Design review: a nanobody against a BrnT family toxin

The target is a bacterial toxin of the BrnT family, or possibly one domain of it. The modelled site spans several strands and neighbouring loops and helices, mixing hydrophobic side chains with polar and acidic ones.

Target sequence: MKPPRQIFEFDAAKAASNLEKHGVSFAEAMTVFDDALSSTLPDDQRSNDELRFITVGMSSRQRLLFVVYTDTVSSIRIIGARLATATERKQYEET

Starting nanobody: EVQLVESGGGLVQAGGSLRLSCAASGFTLSRAVMTWYRQAPGKEREWVAAISYGGTTSYADSVKGRFTISRDNSKNTVYLQMNSLKPEDTAVYYCNVRGNLGGLGLVSYWGQGTQVTVSS

Computed backbone of the complex, before any changes:
Amino acid sequence: MKPPRQIFEFDAAKAASNLEKHGVSFAEAMTVFDDALSSTLPDDQRSNDELRFITVGMSSRQRLLFVVYTDTVSSIRIIGARLATATERKQYEET
Amino acid sequence: EVQLVESGGGLVQAGGSLRLSCAASGFTLSRAVMTWYRQAPGKEREWVAAISYGGTTSYADSVKGRFTISRDNSKNTVYLQMNSLKPEDTAVYYCNVRGNLGGLGLVSYWGQGTQVTVSS
Repeated sequence: MKPPRQIFEFDAAKAASNLEKHGVSFAEAMTVFDDALSSTLPDDQRSNDELRFITVGMSSRQRLLFVVYTDTVSSIRIIGARLATATERKQYEET
Repeated sequence: EVQLVESGGGLVQAGGSLRLSCAASGFTLSRAVMTWYRQAPGKEREWVAAISYGGTTSYADSVKGRFTISRDNSKNTVYLQMNSLKPEDTAVYYCNVRGNLGGLGLVSYWGQGTQVTVSS
């Protein structure tokens, strides 16, 4: 059975704050999910019951991004996005 | 075709153990996260444990110390070892894979579920 396609959502104020702080729009962040070489892992630093995921992937603007998100009932909520660090880039290249 | 098949569920007394398996086919696990979820009657589906290809794990607070997620990449299989089971663990357990599987963008696939029933 094929899964339904994912629908993305985000808080507009959080998106604006992320752009100001990190120079990454959530619209750009969502494009990393089209990177066939992107890698996804659980966010092991959470402190509550919410499972968060991290996807490291190349954006449509040719920048390697670190995108944090979580599940809702029928969609994925983008929580934050930033440029990948050198260590994260090395991990991306080694996958 | 992407498939996830859970097995290993059953009836067990409180304090007992079960090991669930999730066999995957039709995709490469190397860039994906595998997550066990569970759903008890009348409740929303909730996550239990997750593991990346490289072995990074995360656990829900309710199962930490009792459940262990692991994977055998040569068999495309993820396991959930459940120890010290409680009646509150009774649920259908589902395996999920998430990642960019085959270049289709971020997708998520679910297995059919396996019933775990813990009697007091």

All structures and changes in binding here are computed predictions, with nothing measured in the lab. Numbering is sequential along each chain and follows no antibody scheme. Every swap is in the binder, and each step is made on the running best and compared with it.

1. The first step puts lysine in place of Arg31, histidine in place of Ala32 and leucine in place of Arg98. Arg31 contacts target Leu37, Ser38, Thr40 and Thr95, Ala32 grazes Thr40, and Arg98 lies against target Phe53 and Tyr69, forming a salt bridge with Asp71. Predicted binding is improved, making this the running best. Lys31 keeps a backbone hydrogen bond to target Thr40, Leu98 adds Thr40 to the aromatic contacts, and binder Ser108 now hydrogen-bonds to target Asp71. Leucine plausibly suits this aromatic patch, though its share is not isolated.

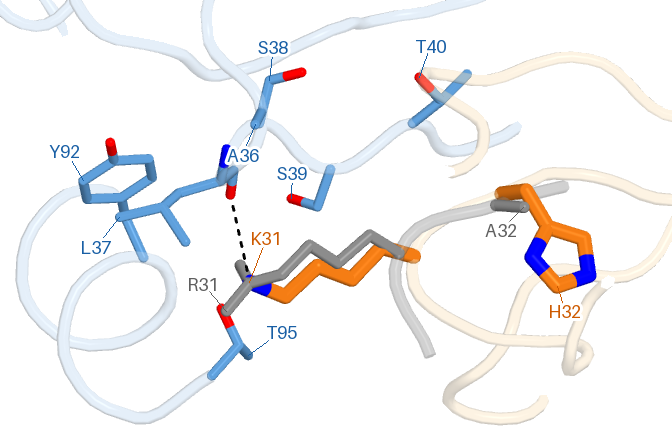
Lys31 and His32 (orange) replace arginine and alanine (gray) near target Leu37, Ser39, Thr40 and Thr95 (blue). Each close-up shows one of several predicted models, with close polar atoms joined by dashes; some don't hold up in repeat predictions, and the text doesn't count them.

2. Next come serine in place of Leu29 and asparagine in place of Gly54, neither old residue having a lasting target contact. The pair is expected to help and is carried forward. Asn54 only brushes target Leu41, but binder Tyr53 settles against target Ser39 and Leu41, so the benefit may be indirect.

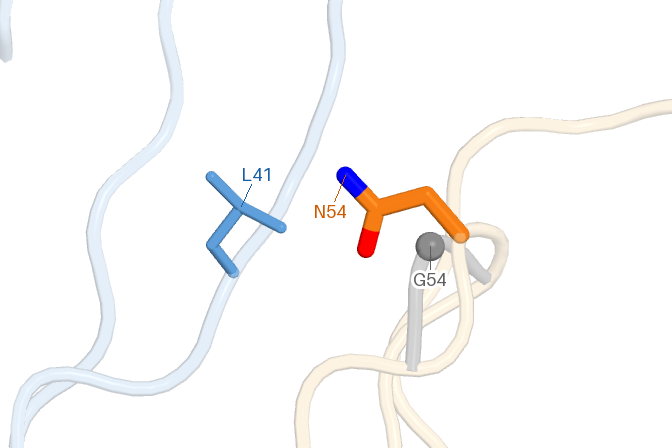
Asparagine in place of Gly54, beside target Leu41.

3. This step tries aspartate in place of Asn54, phenylalanine in place of Leu98 and alanine in place of Gly99. Asn54 grazes target Leu41 and Gly99 grazes Thr40, while Leu98 rests on target Thr40, Phe53, Tyr69 and Asp71. The design is predicted to bind far worse. The model cannot place it reliably, so contacts offer no explanation.

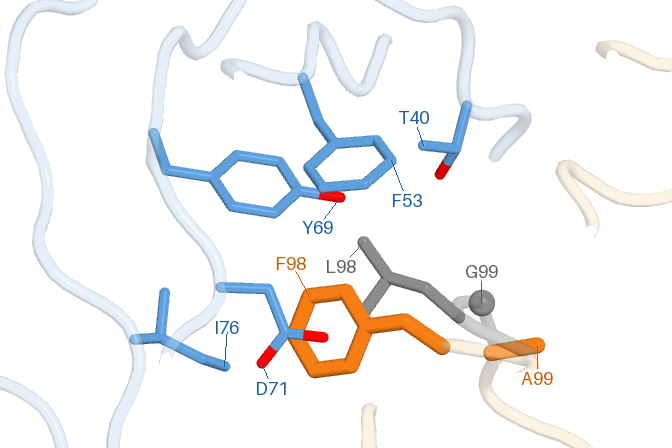
The swaps to Phe98 and Ala99, with target Thr40, Phe53 and Tyr69.

4. The swaps are alanine in place of Ser52, valine in place of Thr56, alanine in place of Thr57 and arginine in place of Leu98. Ser52 skims target Thr40 to Pro42, the threonines lack stable contacts, and Leu98 covers the aromatic patch. Predicted binding is reduced. Arg98 regains its salt bridge but loses target Thr40 and Tyr69, suggesting that charge pairing does not repay the lost packing.

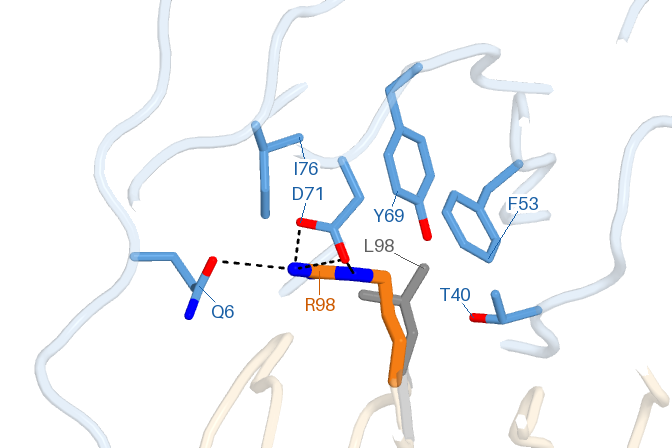
Arginine in place of Leu98, with target Phe53, Asp71 and Ile76.

5. Here the binder takes arginine in place of Ser30, leucine in place of Asn54, arginine in place of Gly102 and phenylalanine in place of Tyr109. Of the old residues, only Asn54 reaches the target, lightly, at Leu41. By the model, the result is more likely to bind, and it becomes the running best. Leu54 packs against target Leu41, and binder Ser52 against target Pro42. Hydrophobic packing may contribute, as may extra positive charge near an acidic site.

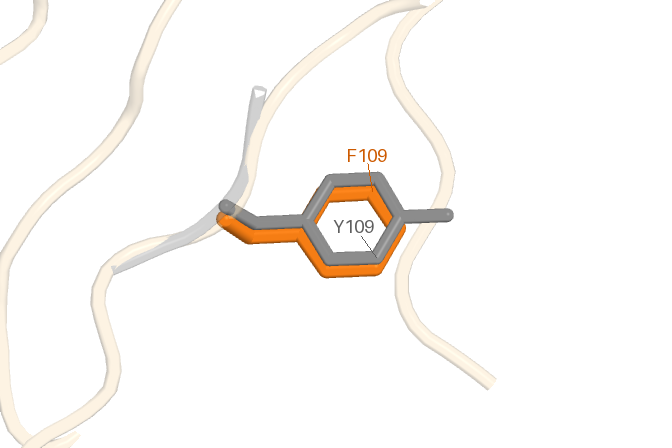
Phenylalanine in place of Tyr109, with no target residue near enough to draw.

6. Glutamate goes in place of Arg30, which grazes target Thr95, and tyrosine in place of Gly103, which grazes target Ala36. These swaps are expected to hurt. Tyr103 gains packing on Ala36, but Glu30 has no lasting contact, and its charge may be unwelcome near the target's acidic tail.

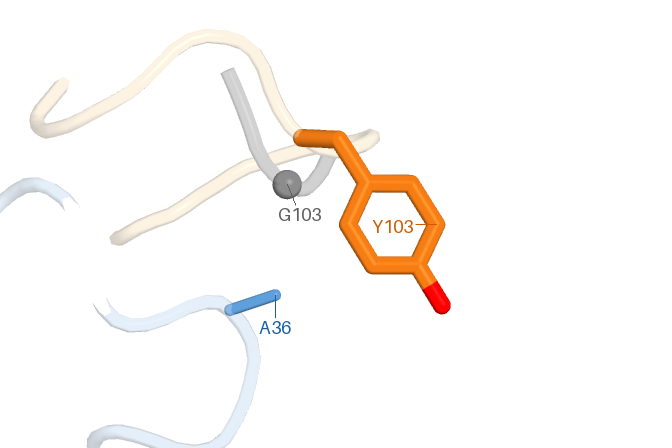
Tyrosine in place of Gly103, beside target Ala36.

7. This step puts arginine in place of Lys31, which hydrogen-bonds to the target backbone at Thr40, Tyr92 and Glu94, and serine in place of Leu98 on the aromatic patch. Predicted binding is greatly reduced. Arg31 trades those bonds for others, while Ser98 only hydrogen-bonds to target Asp71. Serine is probably too small and polar to cover the patch.

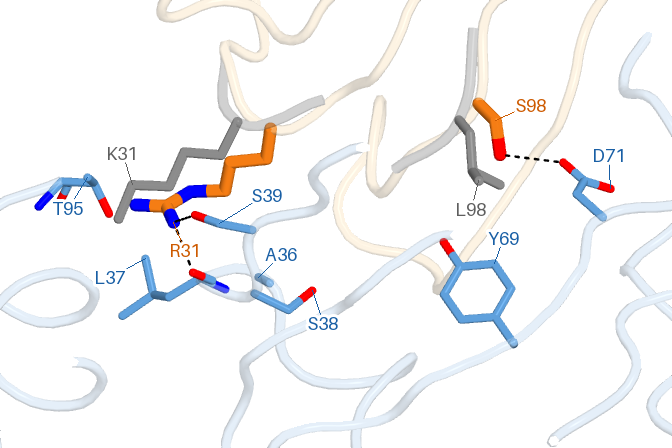
The swaps to Arg31 and Ser98, with target Leu37, Ser39, Asp71 and Thr95.

8. Aspartate goes in place of Ser29, which has no stable contact, and lysine in place of Ser108, the hydrogen-bond partner of target Asp71. The model finds binding much less likely. Lys108 forms a salt bridge with Asp71, yet binder Leu98 loses target Thr40, so the longer side chain may disturb nearby packing.

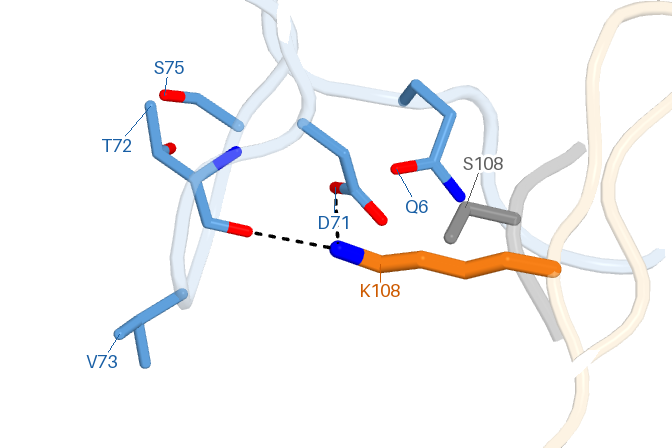
Lysine in place of Ser108, with target Asp71, Thr72 and Val73.

9. The swaps are threonine in place of Val33, phenylalanine in place of Tyr53 and lysine in place of Leu98. Val33 sits on target Thr40, Leu41, Pro42 and Phe53, binder Tyr53 on target Ser39 and Leu41, and Leu98 on the aromatic patch. This design is predicted to bind worse. Thr33 adds a hydrogen bond but loses target Leu41, and Lys98 pairs with target Asp71 but loses Thr40 and Tyr69. Polar gains again seem not to offset lost packing.

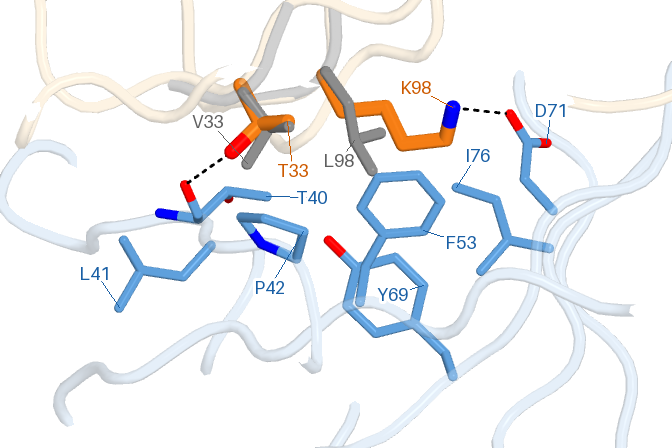
The swaps to Thr33 and Lys98, with target Thr40, Phe53 and Asp71.

10. Lysine goes in place of Ser58, which skims target Pro42 and Asp44, and glutamine in place of Leu104, which lacks a steady partner. Predicted binding is essentially unchanged, and the running best stands. Lys58 hydrogen-bonds to the backbone of target Asp43 and Gln104 brushes target Pro3, contacts perhaps too peripheral to matter.

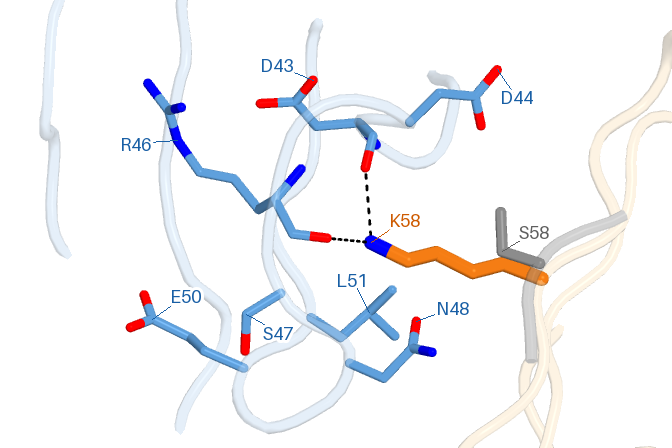
Lysine in place of Ser58, near target Asp43 and Asp44.

11. This step brings threonine in place of Lys31, tyrosine in place of Ser52, lysine in place of Ser58 and asparagine in place of Leu106. Lys31 bonds to the target backbone, both serines adjoin target Pro42, and Leu106 lies against target Phe33, Tyr69 and Ile76. The combination is expected to hurt badly. Thr31 loses the hydrogen bonds and Asn106 gives up Tyr69 and Ile76, and either loss could be responsible.

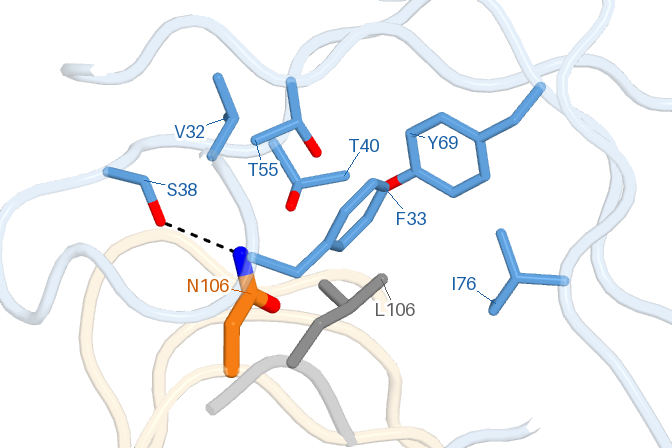
Asparagine in place of Leu106, with target Phe33, Ser38, Tyr69 and Ile76.

12. The binder takes proline in place of His32, aspartate in place of Ser52, methionine in place of Leu98 and lysine in place of Ser108. The old residues meet, respectively, target Thr40 (lightly), Pro42, the aromatic patch and Asp71. Predicted binding is sharply reduced. Lys108 again pairs with Asp71, but Met98 loses target Thr40, and binder Val33 and Leu54 leave target Leu41, suggesting a looser fit along that strand.

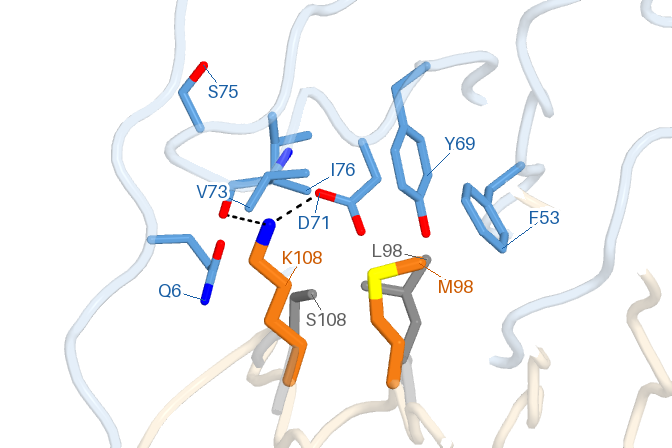
The swaps to Met98 and Lys108, with target Phe53, Tyr69 and Asp71.

13. Next are aspartate in place of Ser29, glycine in place of Ser52, asparagine in place of Tyr53 and phenylalanine in place of Leu98. Ser29 has no steady partner, Ser52 touches target Pro42, Tyr53 touches target Ser39 and Leu41, and Leu98 covers the aromatic patch. By the model, this design is far less likely to bind. Phe98 keeps leucine's partners, but binder positions 53 and 54 lose Leu41, and Leu106 loses its backbone bond to target Phe33. The bulkier ring, the CDR2 swaps or both may shift the binder.

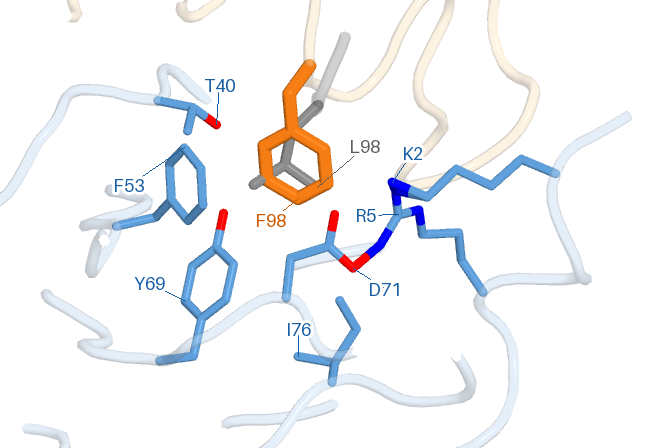
Phenylalanine in place of Leu98, with target Thr40, Phe53, Tyr69 and Asp71.

14. Alanine goes in place of Tyr53, which lies on target Ser39 and Leu41, and phenylalanine in place of Leu98 on the aromatic patch. The design is predicted to bind much worse. No dependable complex emerges to show which swap matters more.

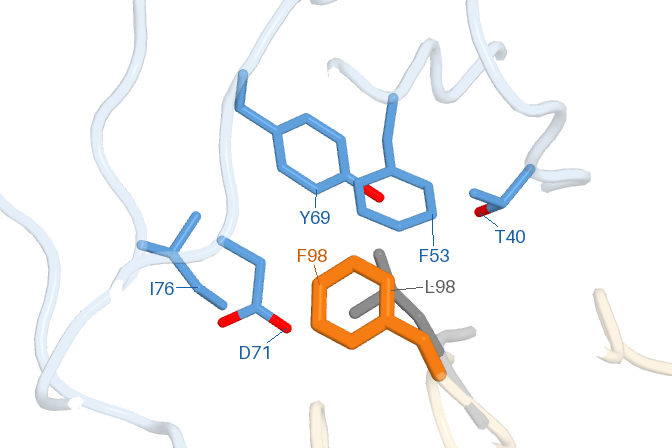
Phenylalanine in place of Leu98, near target Phe53, Tyr69 and Ile76.

15. This step tries isoleucine in place of Val33, seated on target Thr40 to Pro42 and Phe53, and leucine in place of Thr35, which grazes target Leu51 and Phe53. Predicted binding is greatly reduced. Ile33 keeps valine's partners and Leu35 packs against target Phe53, while binder Ser52 loses target Pro42. The added bulk may crowd a snug spot.

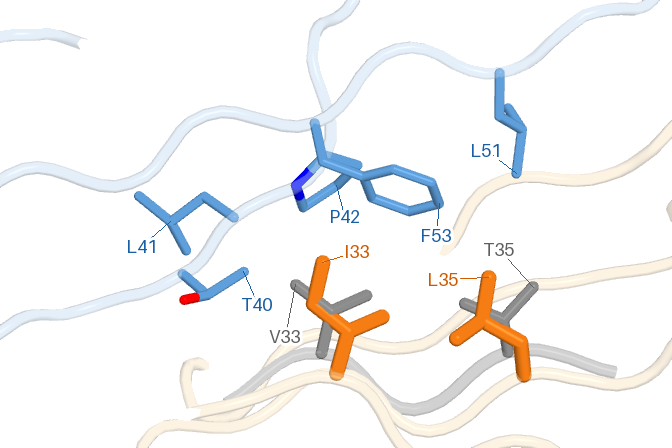
The swaps to Ile33 and Leu35, with target Pro42, Leu51 and Phe53.

16. The swaps are threonine in place of Lys31, tyrosine in place of Val33, and methionine in place of both Leu98 and Leu106. Lys31 and Val33 hold the target strand around Thr40, while both leucines touch target Tyr69. Together the swaps are expected to hurt severely. The model settles on no trustworthy arrangement, leaving the cause open.

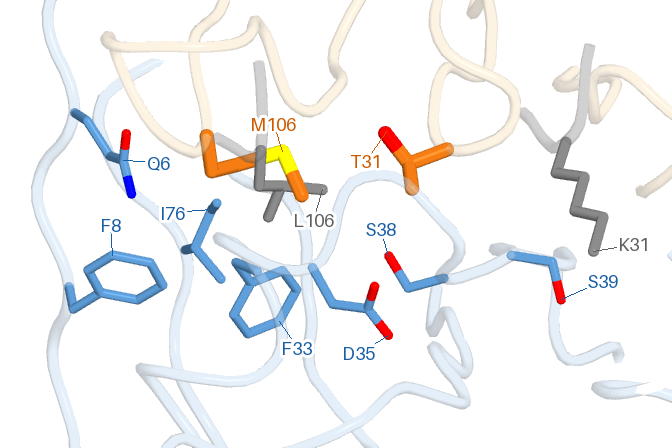
The swaps to Met106 and Thr31, with target Phe33, Ser39 and Ile76.

17. Leucine goes in place of Val33, which contacts target Thr40 to Pro42 and Phe53, and isoleucine in place of Leu106, which contacts target Phe33, Tyr69 and Ile76. The model makes binding far less likely. Both new residues keep the same partners, so the contacts do little to explain the drop, though exact side-chain shape may matter.

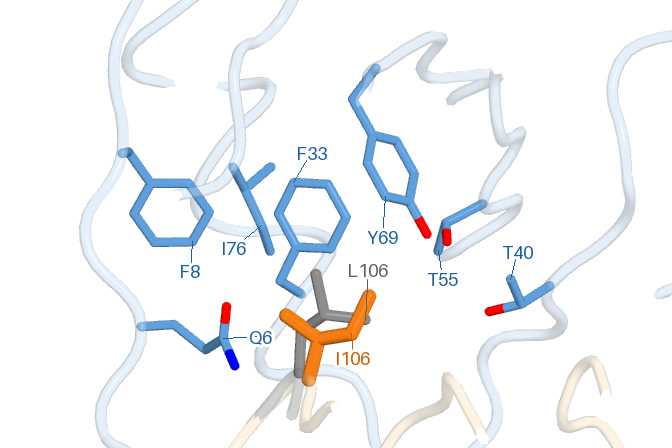
Isoleucine in place of Leu106, with target Phe33, Tyr69 and Ile76.

18. Here come tryptophan in place of Val33, alanine in place of Leu104, and lysine in place of both Leu98 and Ser108. Val33 and Leu98 share target Thr40 and Phe53, Leu104 has no lasting contact, and Ser108 bonds to target Asp71. The design is predicted to bind far worse. Its placement is too uncertain to interpret, although tryptophan may simply be too large for valine's space.

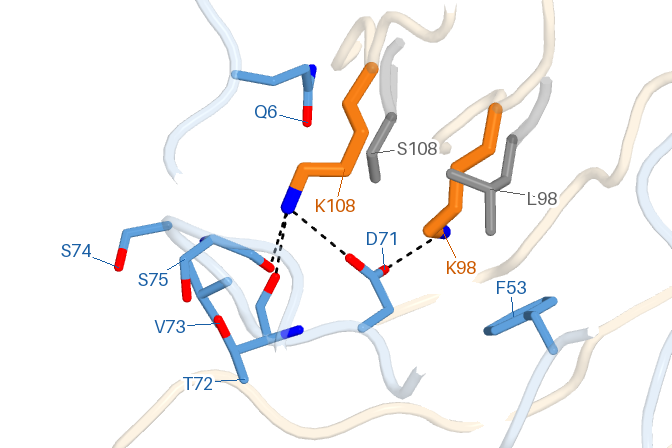
The swaps to Lys108 and Lys98, with target Phe53, Asp71 and Val73.

19. Aspartate goes in place of Tyr53, which rests on target Ser39 and Leu41, and arginine in place of Asn100, which hydrogen-bonds to the backbone of target Phe33 and Asp35. Predicted binding is reduced. Arg100 gains packing but keeps only the Asp35 bond, Asp53 makes no stable contact, and binder Leu54 leaves target Leu41. Weaker CDR2 packing is a plausible cause.

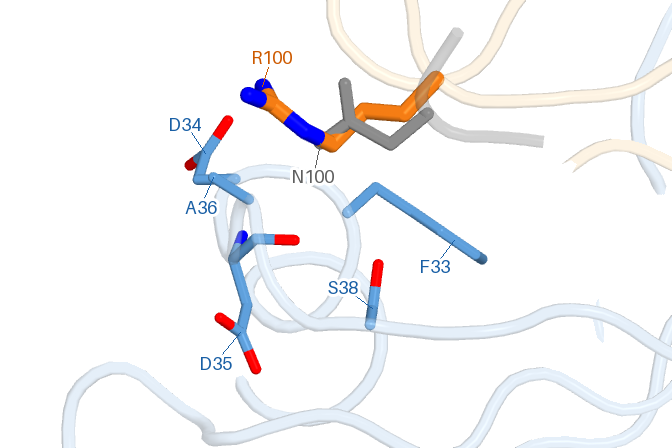
Arginine in place of Asn100, with target Phe33, Asp35 and Ala36.

The overall best is the design from step 5, which carries the swaps of steps 1, 2 and 5. It is predicted to bind far better than the starting nanobody, with a confidently modelled interface.

Final sequence: EVQLVESGGGLVQAGGSLRLSCAASGFTSRKHVMTWYRQAPGKEREWVAAISYLGTTSYADSVKGRFTISRDNSKNTVYLQMNSLKPEDTAVYYCNVLGNLRGLGLVSFWGQGTQVTVSS

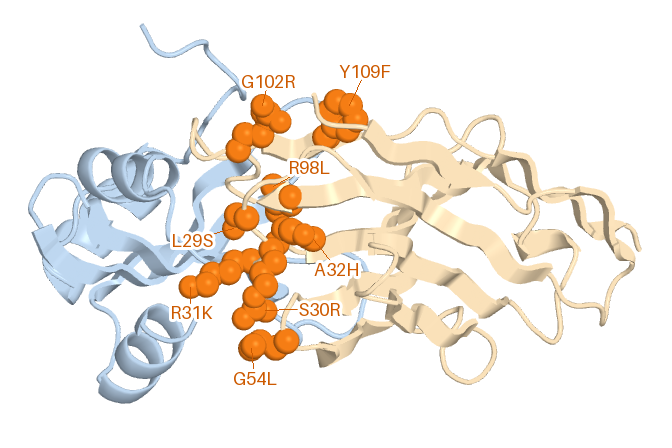
The final complex, with the target pale blue, the binder pale orange and side chains that differ from the start as orange spheres.

The predictions favor a closely fitted hydrophobic centre: binder Val33 on target Thr40 to Pro42 and Phe53, Leu98 on target Thr40, Phe53 and Tyr69, and Leu106 on target Phe33, Tyr69 and Ile76. In CDR2, they favor aromatic Tyr53 and aliphatic Leu54 covering target Leu41. Around this centre, binder Lys31 and Asn100 hydrogen-bond to the target backbone, and the small, polar Ser108 meets target Asp71.

Because swaps always come in groups, these preferences are inferences. Designs are predicted to bind worse whenever they enlarge Val33, replace Leu98 or Leu106, remove the ring at binder position 53 or put lysine at 108. In particular, the predictions favor keeping the central packing over trading it for a salt bridge to target Asp71.